# A minibinder against a BC1872 family protein

The target is a BC1872 family protein from Bacillaceae.

Target sequence: MNIRKIECLIAENVFGWKTTYYQNIDIISAFTEDEEISIPDHFSPTSDITDSWKVIKELRYKGIYVTIDSMNCTVTAFVMKEDQTPPYNYRSTLATEQCESIEMNDLPLKICLVALKSLGVNVEGIVT

Starting minibinder: SLREIMAVNVEDLSPEEKEEYKKEMRELYFELRDEGKPKQVDLVEKVLRYNSKYLGVDVDTFFN

In silico complex, binder last:
Amino acid sequence: MNIRKIECLIAENVFGWKTTYYQNIDIISAFTEDEEISIPDHFSPTSDITDSWKVIKELRYKGIYVTIDSMNCTVTAFVMKEDQTPPYNYRSTLATEQCESIEMNDLPLKICLVALKSLGVNVEGIVT
Amino acid sequence: SLREIMAVNVEDLSPEEKEEYKKEMRELYFELRDEGKPKQVDLVEKVLRYNSKYLGVDVDTFFN
């Protein structure tokens, strides 16, 4: 699992930030709306639940909703669709992730993966 | 600027260039601190820590 790549993809695809890797000092920076920050020091959505919540909030602005099912330990991203016949409003699932244990310690990571998948980003090569 | 400081390969600098780099880094640190930008101050400190052995500086005292 390439955590640095996942966090860069989140910064770029969810928030539209530009990320830069400075090889000489092994730092990843992101330029947010008006400031330069460090990944993971100032933004770590794969491990910090507060930062993963920012991912959920940003998805909501894009019309993508996230549910967390504590019984099944899953995270699901979906959009709402309308139809002229019953059910008039329904959920259309974009992606689902399963936490690895009942403790859900990997919930921030699973939020990031479901977010990237919901935006059509291929994560298959970086999750192995 | 912060990006310029991060992009420089400090190991390749001449002694004169290293002295100029240290001056620019110190000026940037105090400018960012005075502007109330703690995340960017953290970035400058991190850059110094990575380059401290090439600059011959003590990370704990350089900005004092």
């Amino acid at each position: 699992m390439n955590i640095r790549k996942i966090e860069c993809l989140i910064a770029e695809n969810v928030f539209g930030w530009k990320t830069t890797y400075y090889q000489n000092i092994d730092i990843i920076s992101a330029f947010t709306e008006d400031e330069e920050i460090s990944i993971p020091d100032h933004f770590s959505p794969t491990s910090d639940i507060t930062d993963s919540w920012k991912v959920i909030k940003e998805l909501r602005y894009k019309g993508i909703y996230v549910t967390i099912d504590s019984m099944n330990c899953t995270v699901t991203a979906f959009v709402m669709k309308e139809d002229q016949t019953p059910p008039y409003n329904y959920r259309s699932t974009l992606a689902t992730e399963q936490c690895e244990s009942i403790e859900m310690n990997d919930l921030p990571l699973k939020i990031c993966l479901v977010a990237l998948k919901s935006l059509g980003v291929n994560v298959e090569g970086i999750v192995t | 600027s912060l990006r310029e400081i991060m992009a420089v390969n400090v190991e390749d600098l001449s002694p004169e260039e290293k002295e100029e780099y240290k001056k620019e880094m110190r000026e940037l640190y105090f400018e960012l601190r005075d502007e109330g930008k703690p995340k960017q101050v953290d970035l400058v400190e991190k850059v110094l820590r990575y380059n401290s052995k090439y600059l011959g500086v003590d990370v704990d005292t350089f900005f004092n």

All structures and binding outcomes here are computed predictions, and none comes from an assay.

## Helices 1 and 3 against the target's strands

Trial 1. Incorporating Q40M is predicted to leave affinity about the same. In binder helix 3, Q40 hydrogen-bonds to the backbone of target E36, whereas methionine packs against target E35 and E36. Binder K39 trades its salt bridge to target E35 for packing, and binder L2 loses touch with target E36. These gains and losses may cancel. The starting design remains the incumbent, the best design so far.

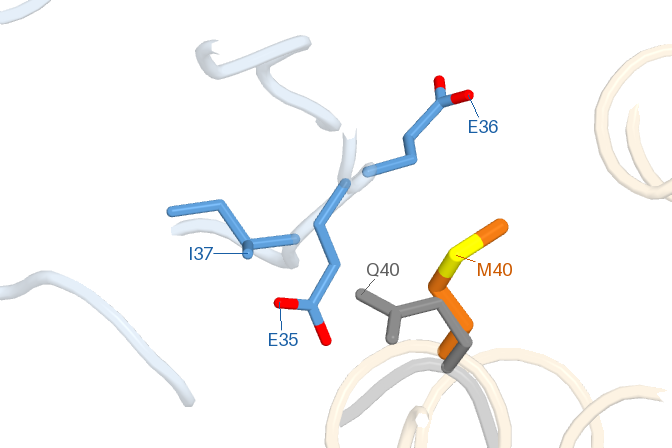
Q40M beside target E35, E36 and I37, with the old side chain gray, the new one orange and target residues blue. Throughout, dashed lines are the polar contacts of just the one model drawn; some don't hold up in repeat predictions, and the text doesn't count them.

Trial 2. With R3M+V8T+L43M+V47A, predicted binding goes up. In helix 1, M3 keeps arginine's packing on target F31 but gives up its contacts with target E36, including a salt bridge. In the following loop, V8's backbone hydrogen bond to target N24 gives way to a glancing contact from T8, while binder N9 now packs there. In helix 3, M43 retains leucine's contacts with target E36, I37 and S38 and also reaches H42, and the smaller A47 only grazes target I25. Binder M6 loses its backbone hydrogen bond to target N24, and binder K39 its packing on target I37.

A flexible methionine and a small alanine may let helix 3 sit more comfortably, but no single substitution can take the credit. All four carry forward in the new incumbent.

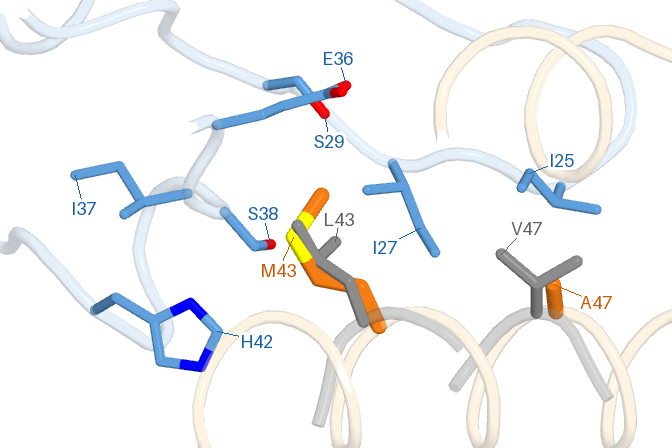
L43M and V47A near target I25, I27, E36, I37, S38 and H42.

Trial 3. With M3R+M6K+K39N+M43L in place, modeled binding is far weaker than for the incumbent. No reliable pose emerges, so we can reason only from the old contacts. Binder M6 packs on target Y22, I25 and I27, a nonpolar patch that would seem ill suited to lysine's charge. Asparagine cannot reproduce K39's salt bridge to target E35, and the other two substitutions undo recent changes. Any of these could contribute.

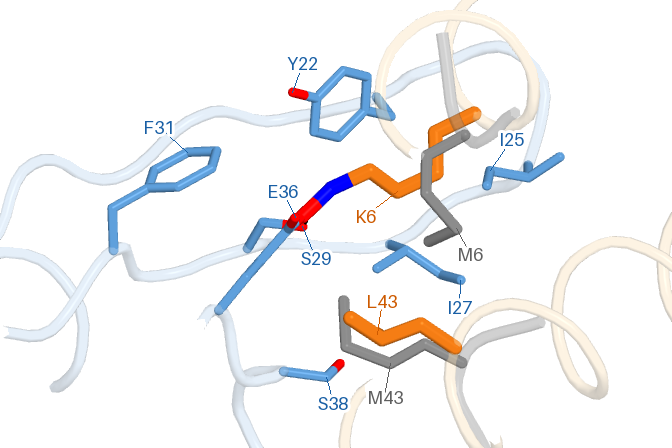
M6K and M43L among target Y22, I25, I27, F31, E36 and S38.

Trial 4. A47F is likely a major setback for predicted binding. Binder A47 only brushes target I25, which might suggest room for a larger hydrophobic group, yet the phenylalanine variant has no dependable pose. The ring probably needs more space than exists between the helix and the target. A light contact need not mean an empty pocket.

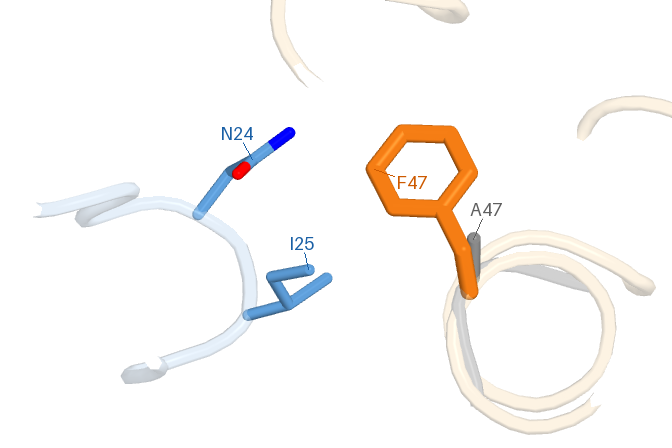
A47F beside target N24 and I25.

Trial 5. Modeling Q40I+D42S suggests that the pair severely impairs binding, and the complex cannot be placed with confidence. In the incumbent, Q40 hydrogen-bonds to target E35 and the backbone of E36, while D42 lies at the edge of target H42. Isoleucine cannot make those side-chain bonds and branches close to the helix backbone, and serine removes a negative charge near the histidine. Since methionine was tolerated at 40 in trial 1, lost hydrogen bonding alone is a doubtful explanation.

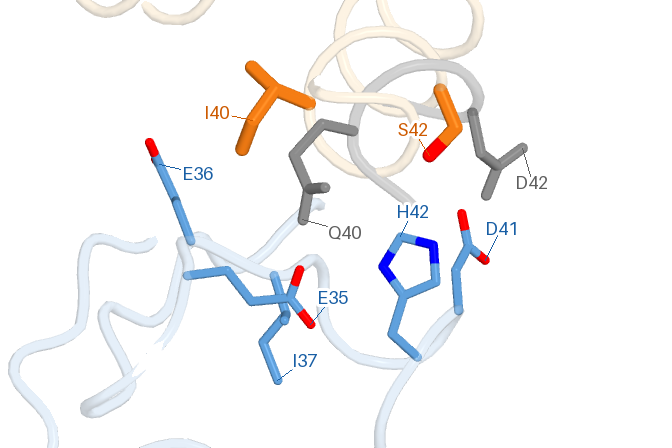
Q40I and D42S near target E35, E36, I37, D41 and H42.

## The start of helix 1

Trial 6. Incorporating L2R is predicted to boost affinity. Binder L2 packs on target E36, but arginine makes no lasting contact with the target. Helix 1's contacts rearrange: M3 moves from target F31 to Y22 and E36, A7 gains packing on target I25, and M6 loses its packing on target Y22 and I25. The benefit may come from this reseating, or from a positive charge near an acidic stretch of the target, although no new salt bridge appears. R2 joins the incumbent.

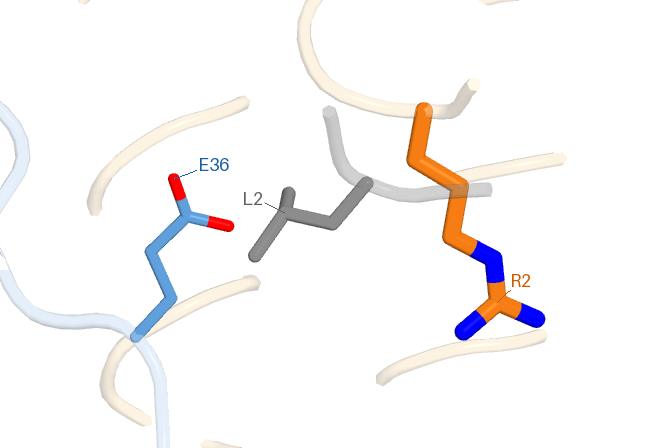
L2R beside target E36.

## Around target E35, E36 and I25

Trial 7. Under M6L+K39D, predicted binding falls sharply, and no trustworthy pose is found. Binder M6 now only skims target I25, whereas K39 packs on target E35 and H42 and forms a salt bridge with E35. Aspartate would put a negative charge beside that glutamate. Repulsion is a plausible cause, though the effect of M6L is not separated out.

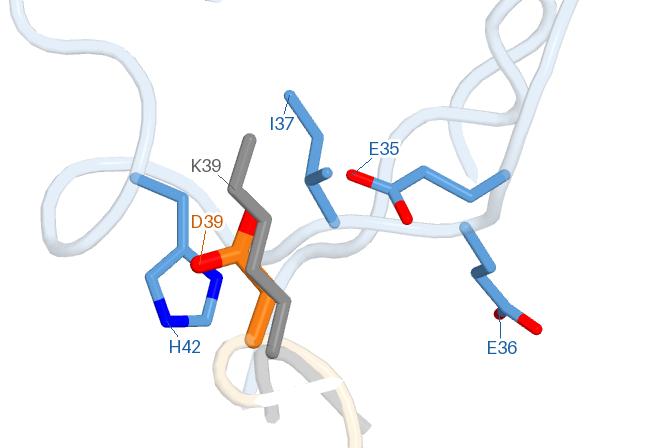
K39D near target E35, E36, I37 and H42.

Trial 8. With K39Y in place, computed binding is much weaker than for the incumbent, and the pose is uncertain. This substitution isolates position 39. Tyrosine offers a surface for packing but lacks the charge that pairs with target E35, so the loss need not involve repulsion. Lysine seems to fit because it combines a slender chain with a positive tip.

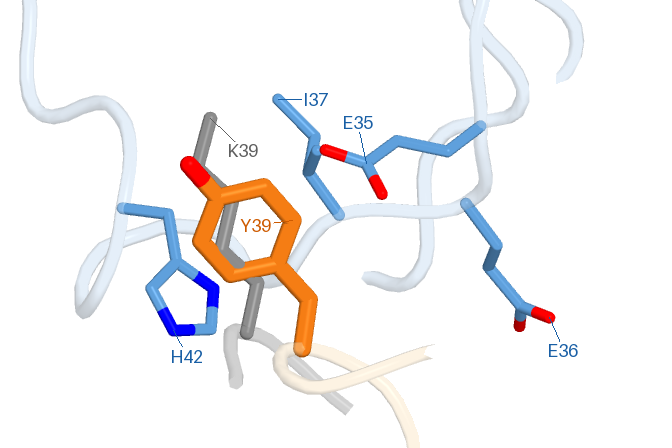
K39Y near target E35, E36, I37 and H42.

Trial 9. By prediction, M43L is likely a large step back. Binder M43 lies across target I27, E36, I37 and S38, and leucine yields no convincing pose. Both are hydrophobic, but unbranched methionine may follow this strand surface more easily. Leucine did pack here in the starting design, so the preference appears to depend on the surrounding residues.

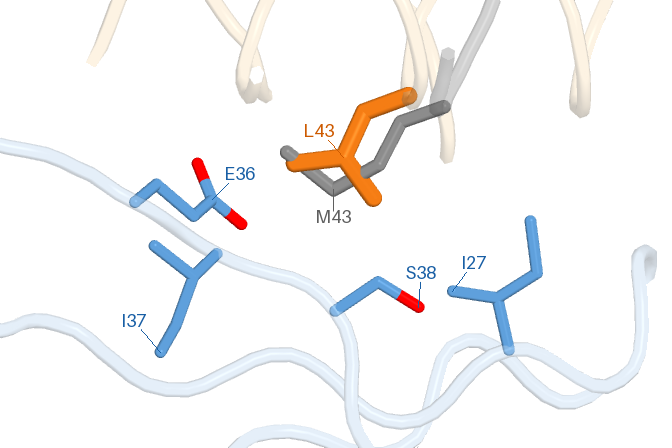
M43L against target I27, E36, I37 and S38.

Trial 10. The modeled variant is M3R+K39Y+Q40A+V44I, and it appears to weaken binding greatly, leaving no reliable pose. It replaces the methionine that packs on target Y22 and E36, the lysine paired with target E35, and the glutamine bonded to the target E36 backbone. Binder V44 has no stable target contact. K39Y alone caused a large predicted loss, so we learn little about its companions.

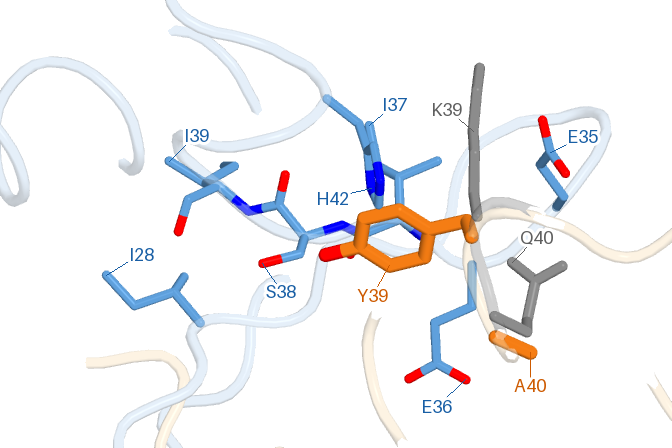
K39Y and Q40A, overlaid on the earlier design's pose, near target E35, E36, I37, S38 and H42.

Trial 11. Incorporating A7I+A47M is expected to reduce affinity drastically, and the model finds no secure placement. Binder A7 packs on target Y22 and I25 and makes a backbone hydrogen bond to N24, while binder A47 also packs on target I25. Enlarging both alanines may hold the helices away from the target. This agrees with A47F, although either substitution could be responsible here.

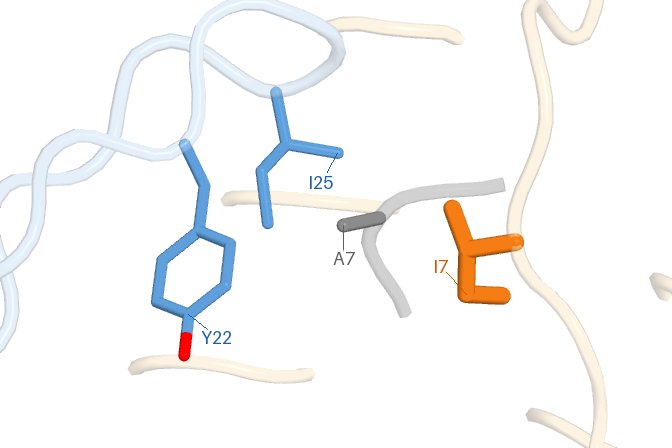
A7I, overlaid on the earlier design's pose, beside target Y22 and I25.

## Helix 3 and the binder's loops

Trial 12. With Q40M+D58N, predicted binding rises. Position 40 again exchanges a hydrogen bond to the target E36 backbone for packing on that residue. Loop position 58 has no persistent target contact as either aspartate or asparagine, though removing a negative charge could help against an acidic partner. Q40M was neutral in trial 1, but on a different background, so the gain cannot be assigned to either substitution. Both enter the incumbent.

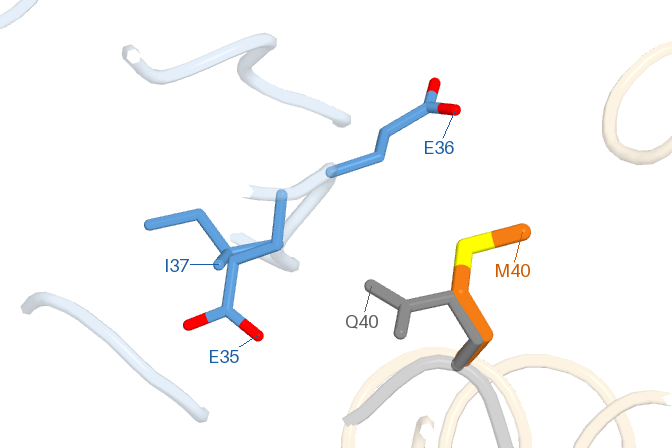
Q40M beside target E35, E36 and I37.

Trial 13. With K53G in place, predicted binding is about the same as for the incumbent. Neither residue at this helix 3 position steadily contacts the target, which probably explains the tolerance. Glycine generally destabilizes helices, but no cost is evident in this comparison. The incumbent keeps K53.

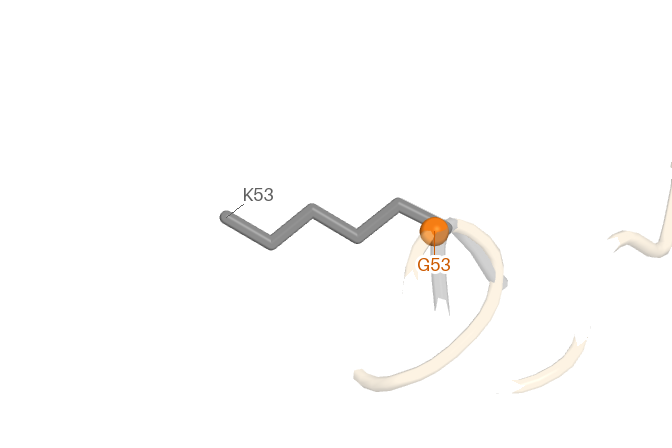
K53G, with no target residue close enough to draw.

Trial 14. E11K+L48M is likely a serious setback, according to the model. Neither loop position 11 nor helix 3 position 48 holds a target contact before or after. However, binder N51 loses its hydrogen bond to the backbone of target N24. Altered packing or charge within the binder might displace it, but the contacts do not fully explain so large a drop.

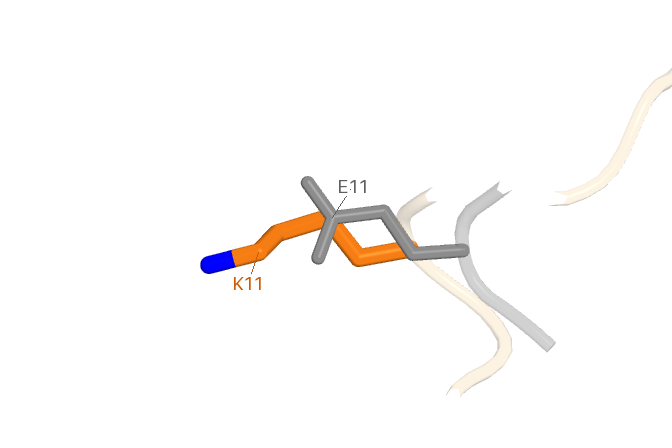
E11K, with no target residue close enough to draw.

Trial 15. When M3R+K39P+A47V+S52A is modeled, it appears to impair binding heavily, and no credible pose results. Proline removes K39's salt bridge to target E35 and the side chain that packs on target I37 and H42, and it may distort helix 3. Valine adds bulk against target I25, arginine replaces the methionine on target Y22 and E36, and S52 has no steady target contact to lose. K39P is a reasonable suspect, but it is not isolated.

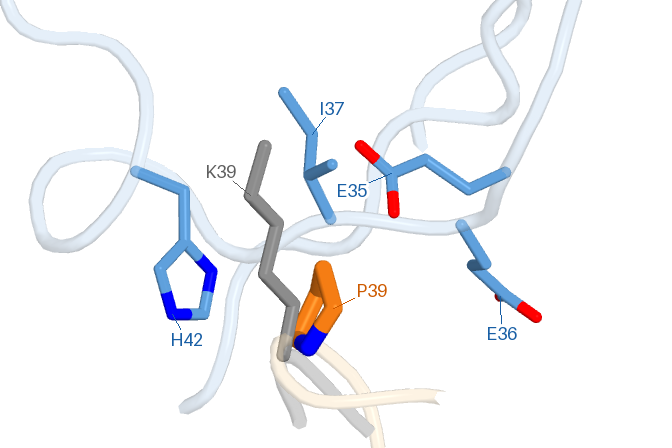
K39P, overlaid on the earlier design's pose, near target E35, E36, I37 and H42.

Trial 16. Incorporating T8H+A47S+Y50I+N51S is predicted to lower affinity steeply, with no well-defined pose. All four positions face the target's N24–D26 segment. Binder T8 grazes N24, A47 packs on I25, Y50 covers all three residues, and N51 hydrogen-bonds to the N24 backbone. Isoleucine lacks tyrosine's broad face, serine at 51 may be too short, and serine at 47 puts a hydroxyl against a nonpolar side chain. Their separate effects remain unknown.

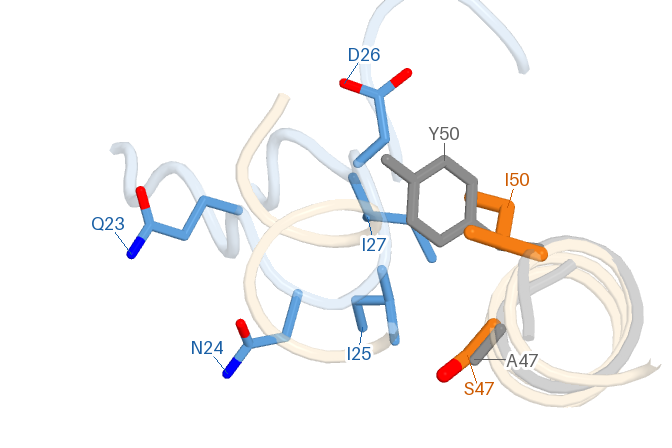
Y50I and A47S, overlaid on the earlier design's pose, along target Q23 to I27.

## What this target asks of a binder

The best design is the incumbent from trial 12, which carries L2R+R3M+V8T+Q40M+L43M+V47A+D58N. Its modeled interface is confident, and its predicted binding is far better than that of the starting design.

Final minibinder: SRMEIMATNVEDLSPEEKEEYKKEMRELYFELRDEGKPKMVDMVEKALRYNSKYLGVNVDTFFN

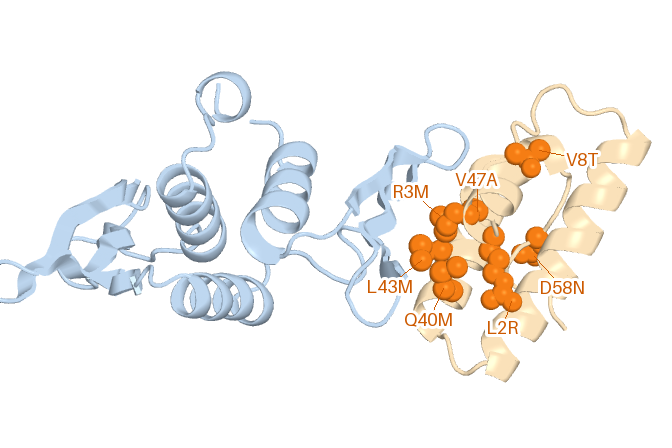
The final complex, with the target pale blue, the binder pale orange and side chains that differ from the start shown as orange spheres.

The predictions favor an interface carried mainly by helix 3. The clearest preferences, each tested by a single substitution, are lysine at 39 to pair with target E35, flexible methionine at 43 across target I27 and E36–S38, and a small alanine at 47 against target I25. At the start of helix 1, arginine is favored over leucine at 2, apparently through an indirect effect.

Other contacts are present in the best model but less directly tested. Binder M3 and A7 pack on target Y22, and M40 packs on target E36. Binder D42 hydrogen-bonds to target H42, and K46 packs on target I27 while forming a salt bridge with D41. Binder Y50 spreads over target N24–D26, with A7, N9 and N51 also engaging N24.

The predictions argue against removing the positive charge at 39, returning to leucine at 43 in this background, and crowding target I25 with bulky side chains. They also call for care outside the contact surface, where K53G is tolerated but E11K+L48M is not.